Nanobody designs against a DUF1488 family protein from Paraburkholderia domus

Target sequence: MDVVDFAAGVSSDGSAIAFRLSGRIGDAECAITREALEVHFWLPVGADASRMLRTFADGRNRIVAVAERKMRARPGQPVRLNSHDFGAKR

Starting nanobody, numbered sequentially along the chain: QVQLQESGGGLVQAGGSLRLSCAASGSLFEIPPMGWYRQAPGKEREQVAGIASDGWTNYADSVKGRFTISRDNDTVYLQMNSLKPEDTAVYYCAARELGSGDGGGWYEYWGQGTQVTVSS

Backbone model:
């Protein structure tokens, strides 16, 4: 699966990045929260939209992998990635 | 409470290497994302490297190709090669722990710092 670049963008309130996935099991509208980018991708607190998009691009493969797992669990539904989606149990 | 203990700092000649270690302990339900930051005198603290819970890594442009972050259980390492005088700083280990609930906040824990001095 891959991110459709045309769909990627920072939300109007700056709280998330919206993007689209397309692939074998279909398409999904996705978002990743600012907090997830801060915690797991080292986005500086208070970063502007340009820095958010760079951080998203740097972590794209990891973000896509997590989004795909969530999409498989709930096919056909929008995918929202928050801070807890990137944690690992001990 | 997450507790962090750094070690491995010291004095080294330019071109040399050091390996920093950071042991994390405390109330860790999940494997935390951890990272290294540095602060030189008169400068802002800056992120140097980070390692996520699943092993994904990120580096500041100024250290790419020279520094490597790695993890062995609750201990995170920073291998610093080809050191330059501008790498002189106090190096801090940091860890992040998620709050309860969906989309909840997070907490950041810091070590005390370890001095790295690179002489020319």
């Amino acid at each position: 699966m891959d991110v459709v670049d045309f769909a990627a963008g920072v939300s109007s309130d700056g709280s998330a990045i919206a993007f689209r996935l397309s692939g074998r099991i279909g398409d999904a509208e996705c978002a990743i929260t600012r907090e997830a980018l801060e915690v797991h991708f080292w986005l500086p607190v208070g970063a502007d939209a340009s820095r958010m998009l760079r951080t998203f691009a740097d972590g794209r493969n990891r973000i896509v992998a997590v989004a795909e797992r969530k999409m498989r669990a709930r096919p056909g539904q929008p995918v929202r990635l928050n801070s807890h989606d990137f944690g690992a149990k001990r | 409470q997450v507790q962090l203990q750094e070690s491995g700092g010291g004095l080294v000649q330019a071109g040399g290497s050091l390996r920093l270690s950071c042991a994390a302990s405390g109330s860790l339900f999940e494997i935390p994302p951890m990272g290294w930051y540095r602060q030189a005198p008169g400068k802002e603290r800056e992120q140097v490297a980070g390692i996520a819970s699943d092993g994904w890594t990120n580096y500041a442009d100024s250290v790419k190709g020279r520094f490597t972050i790695s993890r062995d259980n609750d201990t995170v390492y920073l291998q610093m090669n080809s050191l330059k005088p501008e790498d002189t700083a106090v190096y801090y280990c940091a860890a992040r722990e998620l709050g309860s609930g969906d989309g909840g906040g997070w907490y950041e824990y810091w070590g005390q710092g370890t001095q790295v001095t690179v002489s020319s």

Every structure and binding outcome here is a prediction drawn from a modeled interface, not a measurement.

Design 1. Following the replacements Arg96 to Val and Gly104 to Gln, both in CDR3, the complex is predicted to be far less stable. In the starting nanobody, Arg96 hydrogen-bonds to the backbone of target Glu38 and lies against target Val39, while Gly104 only grazes target Glu35 and Ser83. Valine has neither arginine's reach nor its side-chain donors, and glutamine may crowd the loop. The variant has no reliable pose, so either could be responsible. The starting nanobody remains the parent sequence.

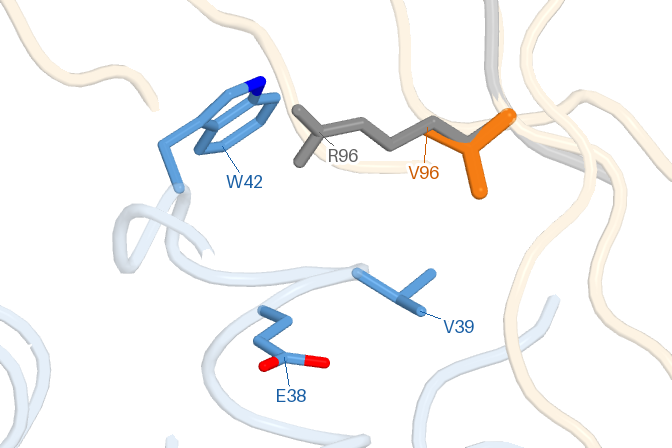
Arg96 to Val, overlaid on the parent's pose near target Glu38, Val39 and Trp42, with the old side chain gray, the new one orange and target residues blue. Each close-up shows one of several predicted models, with close polar atoms joined by dashes; the description keeps to bonds found in a majority of the models.

Design 2. Grafting Gly50 to Glu in CDR2 and Arg96 to His onto the parent sequence greatly loosens its predicted grip. Gly50 sits at the edge of target Trp42, where a glutamate could force a charge against the indole ring. Histidine can donate a hydrogen bond but may be too short to reach the backbone of target Glu38. Both explanations are inferences, since the model cannot place this variant with confidence. Neither replacement is kept.

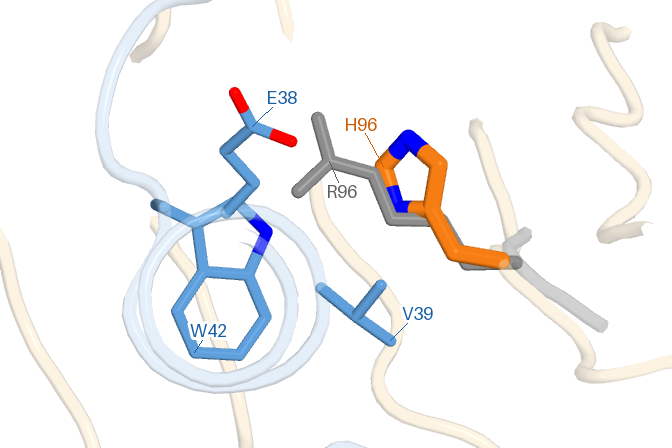
Arg96 to His, overlaid on the parent's pose near target Glu38, Val39 and Trp42.

Design 3. With Phe29 to Leu in CDR1 and Asp54 to Gly in CDR2, predicted binding goes down. Leucine skims target Lys89 and Arg90 just as phenylalanine does. Glycine, however, gives up Asp54's packing and salt bridge with target Arg62 and merely brushes target Phe86. Binder Trp56 gains contacts with the target's His40 backbone and Phe86, but binder Pro33 leaves target Trp42, and the salt bridge from binder Asp61 to target Arg54 disappears. The lost charge pairs are a plausible cause, though neither replacement is isolated. The parent sequence stands.

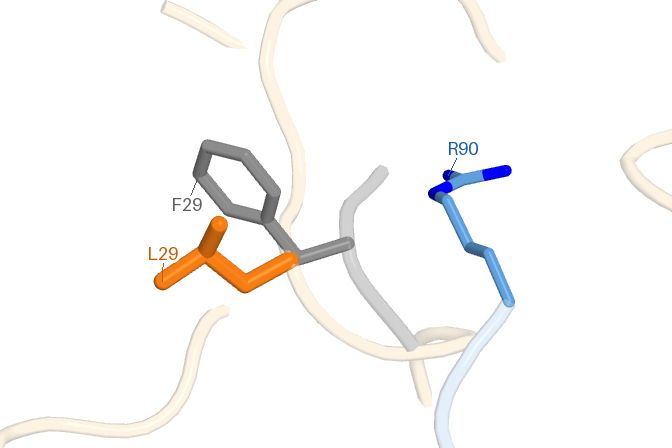
Phe29 to Leu, beside target Arg90.

Design 4. After Ile51 to Arg in CDR2 and Gly104 to Tyr, the modeled complex is less stable. Binder Ile51 has only marginal contact with target Trp42, so an arginine there may disturb the nanobody's own packing more than the interface. Tyrosine puts a large ring where glycine lets CDR3 pass close to target Glu35 and Ser83. No dependable pose emerges to test either idea, and both are dropped.

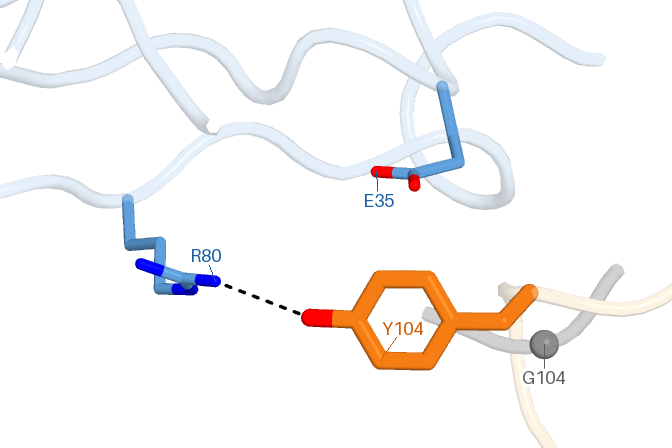
Gly104 to Tyr, with target Glu35 and Arg80.

Design 5. Introducing Pro33 to Phe in CDR1 and Tyr107 to Ser in CDR3 greatly improves the predicted grip. Proline rests on target Trp42 alone, whereas phenylalanine reaches target His40 as well, setting an aromatic ring against aromatic partners. Binder Pro32 now settles on target Val39 and His40, and framework Tyr37 hydrogen-bonds to target Trp42. In exchange, binder Ile31 releases target Ala88 and Arg90. Position 107 makes no lasting contact before or after, which points to Phe33, although an indirect contribution from the serine is possible. This design becomes the parent sequence.

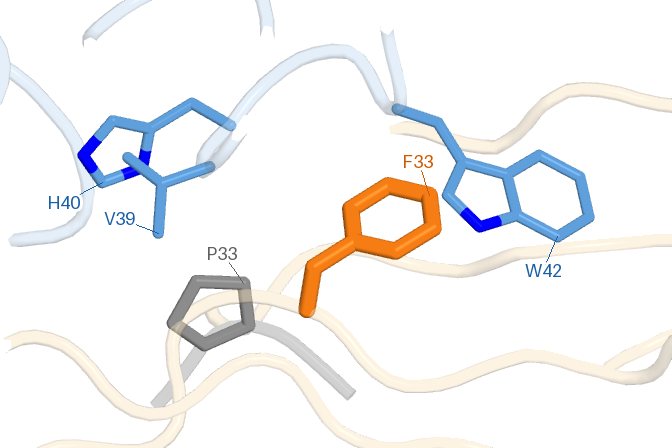
Pro33 to Phe, with target Val39, His40 and Trp42.

Design 6. On combining Phe33 back to Pro with Trp56 to Tyr in CDR2, predicted binding falls sharply. Proline keeps target Trp42 but loses His40, and the contacts recently gained by binder Pro32 and Tyr37 vanish too. Tyrosine still lies on target Phe41, Gly59 and Arg62 but misses Asp58, which the larger tryptophan covers. Binder Asn58 picks up target Trp42, evidently too little to compensate. Reduced aromatic coverage at either position could explain the result, and the parent sequence keeps Phe33 and Trp56.

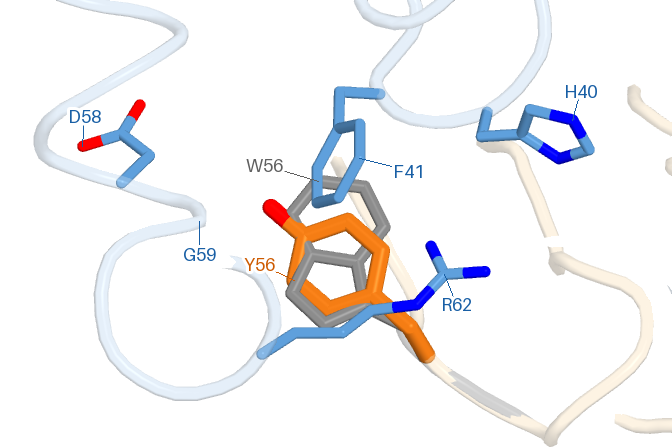
Trp56 to Tyr, with target His40, Phe41, Asp58, Gly59 and Arg62.

Design 7. Following Gly99 to Asp in CDR3, the complex is predicted to be more stable. Neither residue has a persistent contact with the target, so no direct interaction explains the gain. Further along the loop, the backbone of binder Gly104 forms a hydrogen bond to target Ser83, while binder Trp106 moves off target Glu35. Aspartate is less flexible than glycine and may favor a loop shape that suits the target. Asp99 joins the parent sequence.

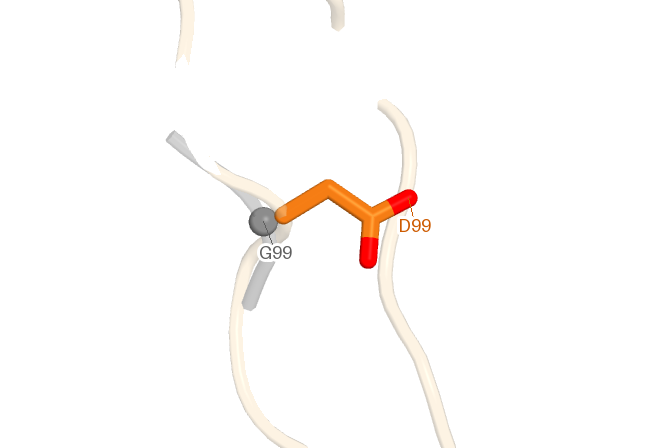
Gly99 to Asp, with no target residue near enough to draw.

Design 8. Grafting Gly50 to Asn and Leu98 to Pro onto the parent sequence weakens its modeled hold severely. Leu98, in CDR3, rests on target Val39 and Ser83; proline shortens that side chain, removes a backbone donor and constrains the loop. Asparagine, like the earlier glutamate, adds bulk beside target Trp42, where there may be room only for glycine. Without a trustworthy pose, these effects cannot be separated. Both replacements are discarded.

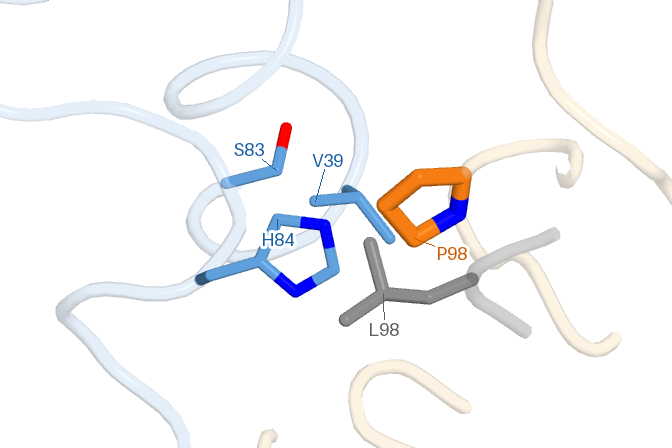
Leu98 to Pro, overlaid on the parent's pose near target Val39, Ser83 and His84.

Design 9. With Asn58 to Leu in CDR2, predicted binding stays about where it is. The binder's asparagine hydrogen-bonds to the target's Asp58. Leucine cannot, but it packs against that aspartate and target Trp42. The added nonpolar contact seems to offset the lost bond, as might be expected where a charged and an aromatic surface meet. The parent sequence retains Asn58.

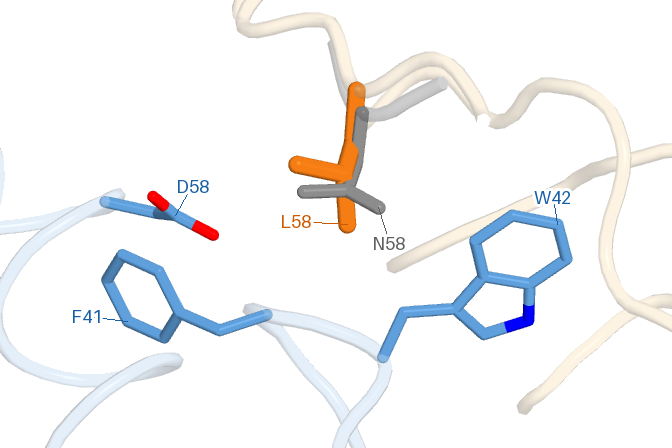
Binder Asn58 to Leu, with target Phe41, Trp42 and Asp58.

Design 10. After Asp54 to Tyr and Trp56 to Phe, the complex is computed to be much less stable. In the parent sequence, Asp54 forms its salt bridge with target Arg62, while Trp56 covers target Phe41, Asp58 and Gly59 and hydrogen-bonds to the Asp58 backbone. Tyrosine removes the negative charge, and phenylalanine offers a smaller ring with no donor. CDR2 probably loses its anchorage, but the variant has no convincing pose to confirm this. Neither replacement is carried forward.

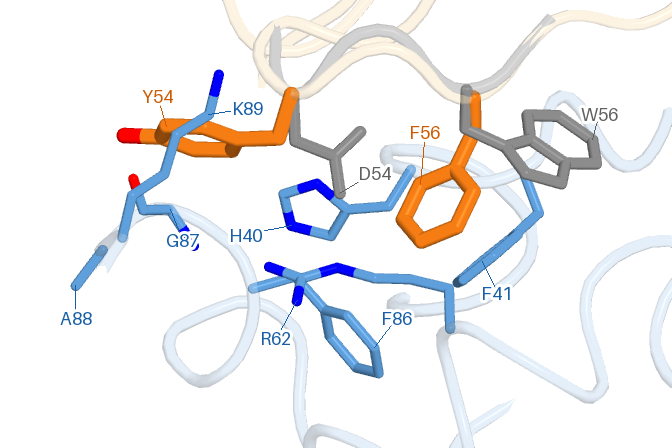
Asp54 to Tyr and Trp56 to Phe, overlaid on the parent's pose near target His40, Phe41, Arg62 and the loop from Phe86 to Lys89.

Design 11. Introducing Leu98 to Ser and Gly101 to Ser in CDR3 leaves the predicted grip essentially unchanged. Ser98 only grazes target Val39 and Ser83, and Ser101 loses glycine's faint contact with target His84. Binder Arg96 comes off target Val39, and the Gly104 bond to target Ser83 gives way to one from the Gly105 backbone to target Glu35. The loop apparently has another way to settle, so a large nonpolar residue at position 98 is not essential in this combination. The parent sequence stays as it is.

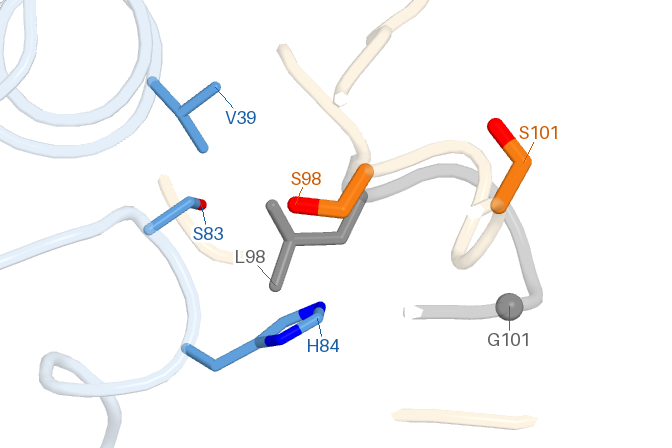
Leu98 to Ser and Gly101 to Ser, with target Val39, Ser83 and His84.

Design 12. On pairing Phe33 to Trp with Trp56 to Tyr, predicted binding drops steeply. Trp33 meets the same target residues as the parent's phenylalanine: His40, Phe41 and Trp42. Tyr56 keeps target Phe41 and Gly59, trades packing on Asp58 for Arg62, and hydrogen-bonds to the backbone of Asp58 and Gly59. These contacts do not account for so large a loss. Tyr56 is shared with design 6 and is therefore suspect, but position 33 changes in both designs. The pair is set aside.

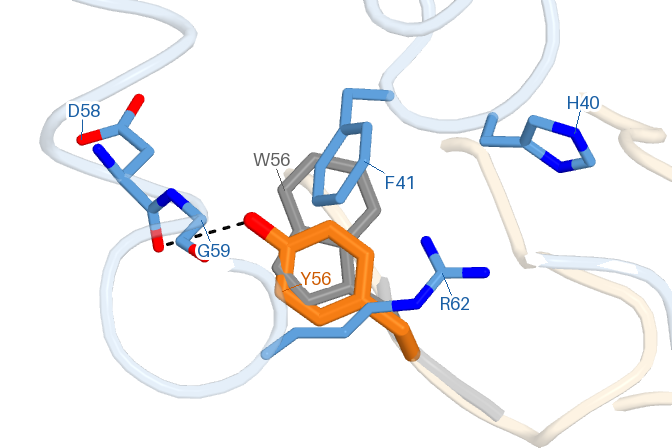
Trp56 to Tyr, shown against target His40, Phe41, Asp58, Gly59 and Arg62.

Design 13. Following Phe33 to Pro and Leu98 to Ile, the modeled complex is far less stable. The nanobody shifts on the target, and Ile98 lies on target Ser83 and His84, away from Val39. As in design 6, Pro33 retains only target Trp42, binder Pro32 loses target Val39 and His40, and binder Tyr37 loses its bond to target Trp42. The repetition suggests that Phe33 supports this whole group of contacts. The parent sequence is unchanged.

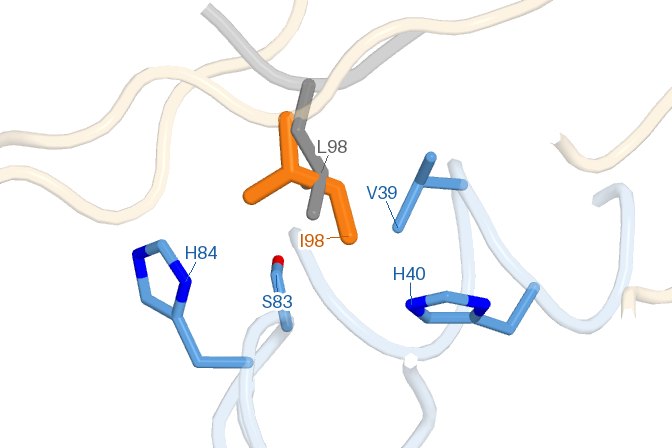
Leu98 to Ile, with target Val39, His40, Ser83 and His84.

Design 14. Grafting Ser53 to Glu in CDR2 onto the parent sequence loosens its predicted grip. The serine has no regular partner on the target, and glutamate only brushes target Ala88, forming no salt bridge. The contacts leave the loss unexplained, although an unpaired charge next to binder Asp54 could be unfavorable. Ser53 stays.

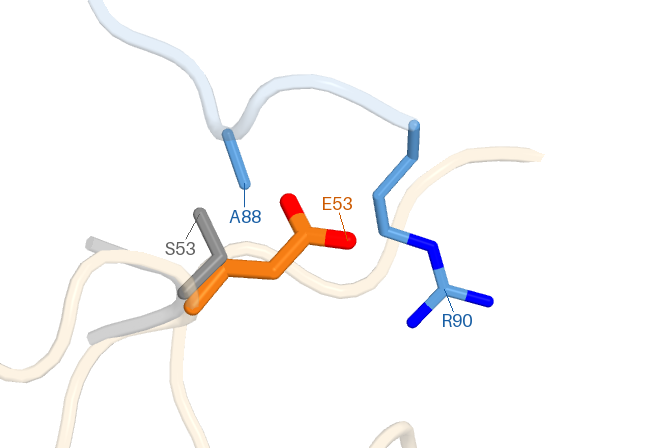
Ser53 to Glu, with target Ala88 and Arg90.

Design 15. With Leu98 to Ile alone, predicted binding goes down. Isoleucine meets target Val39 and Ser83 just as leucine does, so the cause is not a missing partner. Since serine is tolerated in design 11, branching next to the backbone may be what suits this loop poorly. The loss is smaller than in design 13, implying that Pro33 adds a cost of its own there. Leu98 is retained.

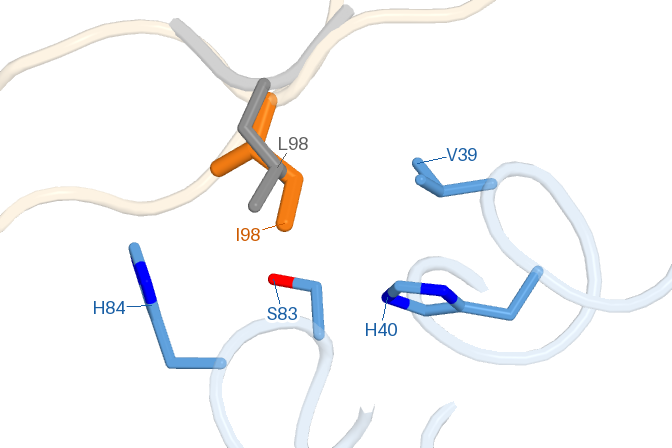
Leu98 to Ile, shown against target Val39, His40, Ser83 and His84.

Design 16. After Phe29 to Ser in CDR1 and Glu97 to Gln in CDR3, the complex is predicted to be more stable. Neither position holds a contact with the target before or after, so the interface offers no direct explanation. Glutamine removes a negative charge from a loop that approaches target Glu35 and Glu38, and serine may let CDR1 relax, but both ideas are conjecture. The two replacements enter the parent sequence together.

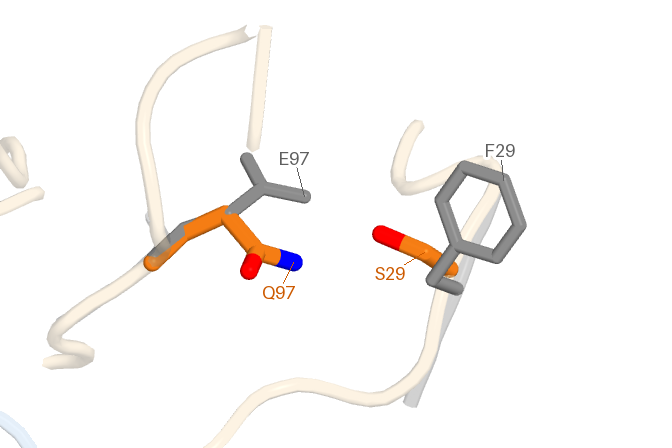
Phe29 to Ser and Glu97 to Gln, with no target residue within drawing distance.

Design 17. Introducing Leu98 to Thr and Trp106 to Val in CDR3 greatly weakens the predicted grip. Trp106 hydrogen-bonds to target Glu38 and spreads over Glu38, Val39 and Val45; valine loses the bond and no longer reaches Val45. Threonine, branched like isoleucine, exchanges leucine's packing on target Val39 for glancing contacts with Glu35, Val39 and Ser83. Binder Asp54 also stops packing on target Arg62, Arg96 leaves target Val39, and Gly104 loses its bond to target Ser83. Either replacement could contribute, and neither is kept.

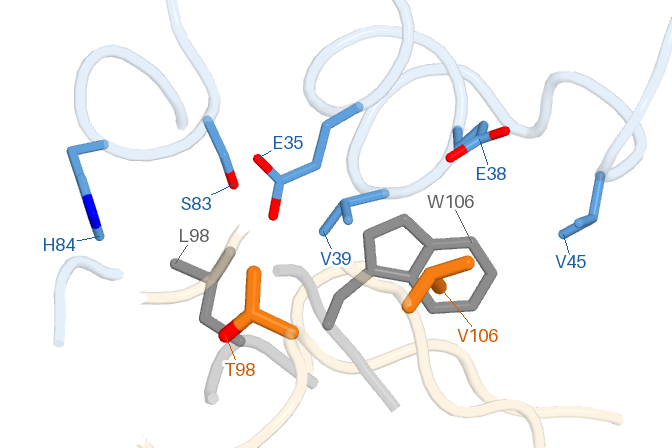
Trp106 to Val and Leu98 to Thr, with target Glu35, Glu38, Val39, Val45, Ser83 and His84.

Design 16 is the best overall, carrying Phe29 to Ser, Pro33 to Phe, Glu97 to Gln, Gly99 to Asp and Tyr107 to Ser. It is predicted to bind far better than the starting nanobody, and its interface is modeled with confidence.

Its sequence: QVQLQESGGGLVQAGGSLRLSCAASGSLSEIPFMGWYRQAPGKEREQVAGIASDGWTNYADSVKGRFTISRDNDTVYLQMNSLKPEDTAVYYCAARQLDSGDGGGWSEYWGQGTQVTVSS

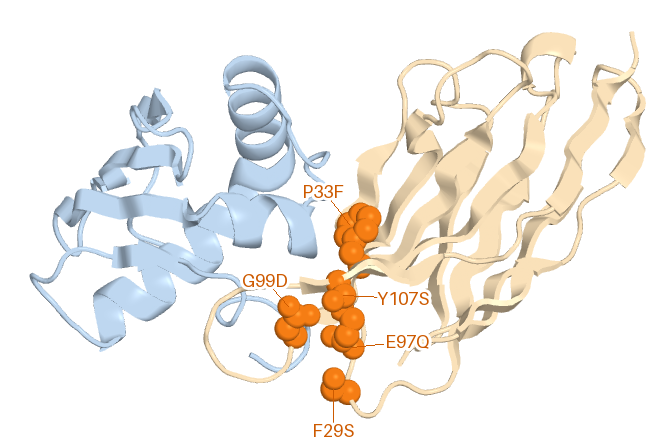
The whole complex of design 16, with the target pale blue, the binder pale orange and side chains that differ from the start as orange spheres.

The predictions favor a binder that covers the target from Glu38 to Trp42, mostly a helical stretch, with aromatic and nonpolar side chains backed by hydrogen bonds. Phe33 has the strongest support, lying on target His40 and Trp42, with Pro32 on target Val39 and His40, and framework Tyr37 and Gln47 engaging target Trp42. In CDR3, Arg96 supplies a long donor for the target's Glu38 and Leu43 backbone, and Trp106 both bonds to target Glu38 and covers Val39 and Val45. In CDR2, the broad ring of Trp56 spans target Phe41, Asp58, Gly59 and Arg62, while acidic Asp54 pairs with that arginine. Every design altering binder positions 54, 56, 96 or 106 fares worse, though always with a second replacement present.

The models allow asparagine or leucine at binder position 58, and leucine at 98 or serine there alongside Ser101. They favor Asp99, and Ser29 with Gln97, despite the lack of direct contact. They disfavor proline at 33, glutamate at 53 and isoleucine at 98. On the weaker evidence of paired replacements, they also argue against tryptophan at 33, arginine at 51, proline or threonine at 98, and bulky side chains in place of Gly50 or Gly104.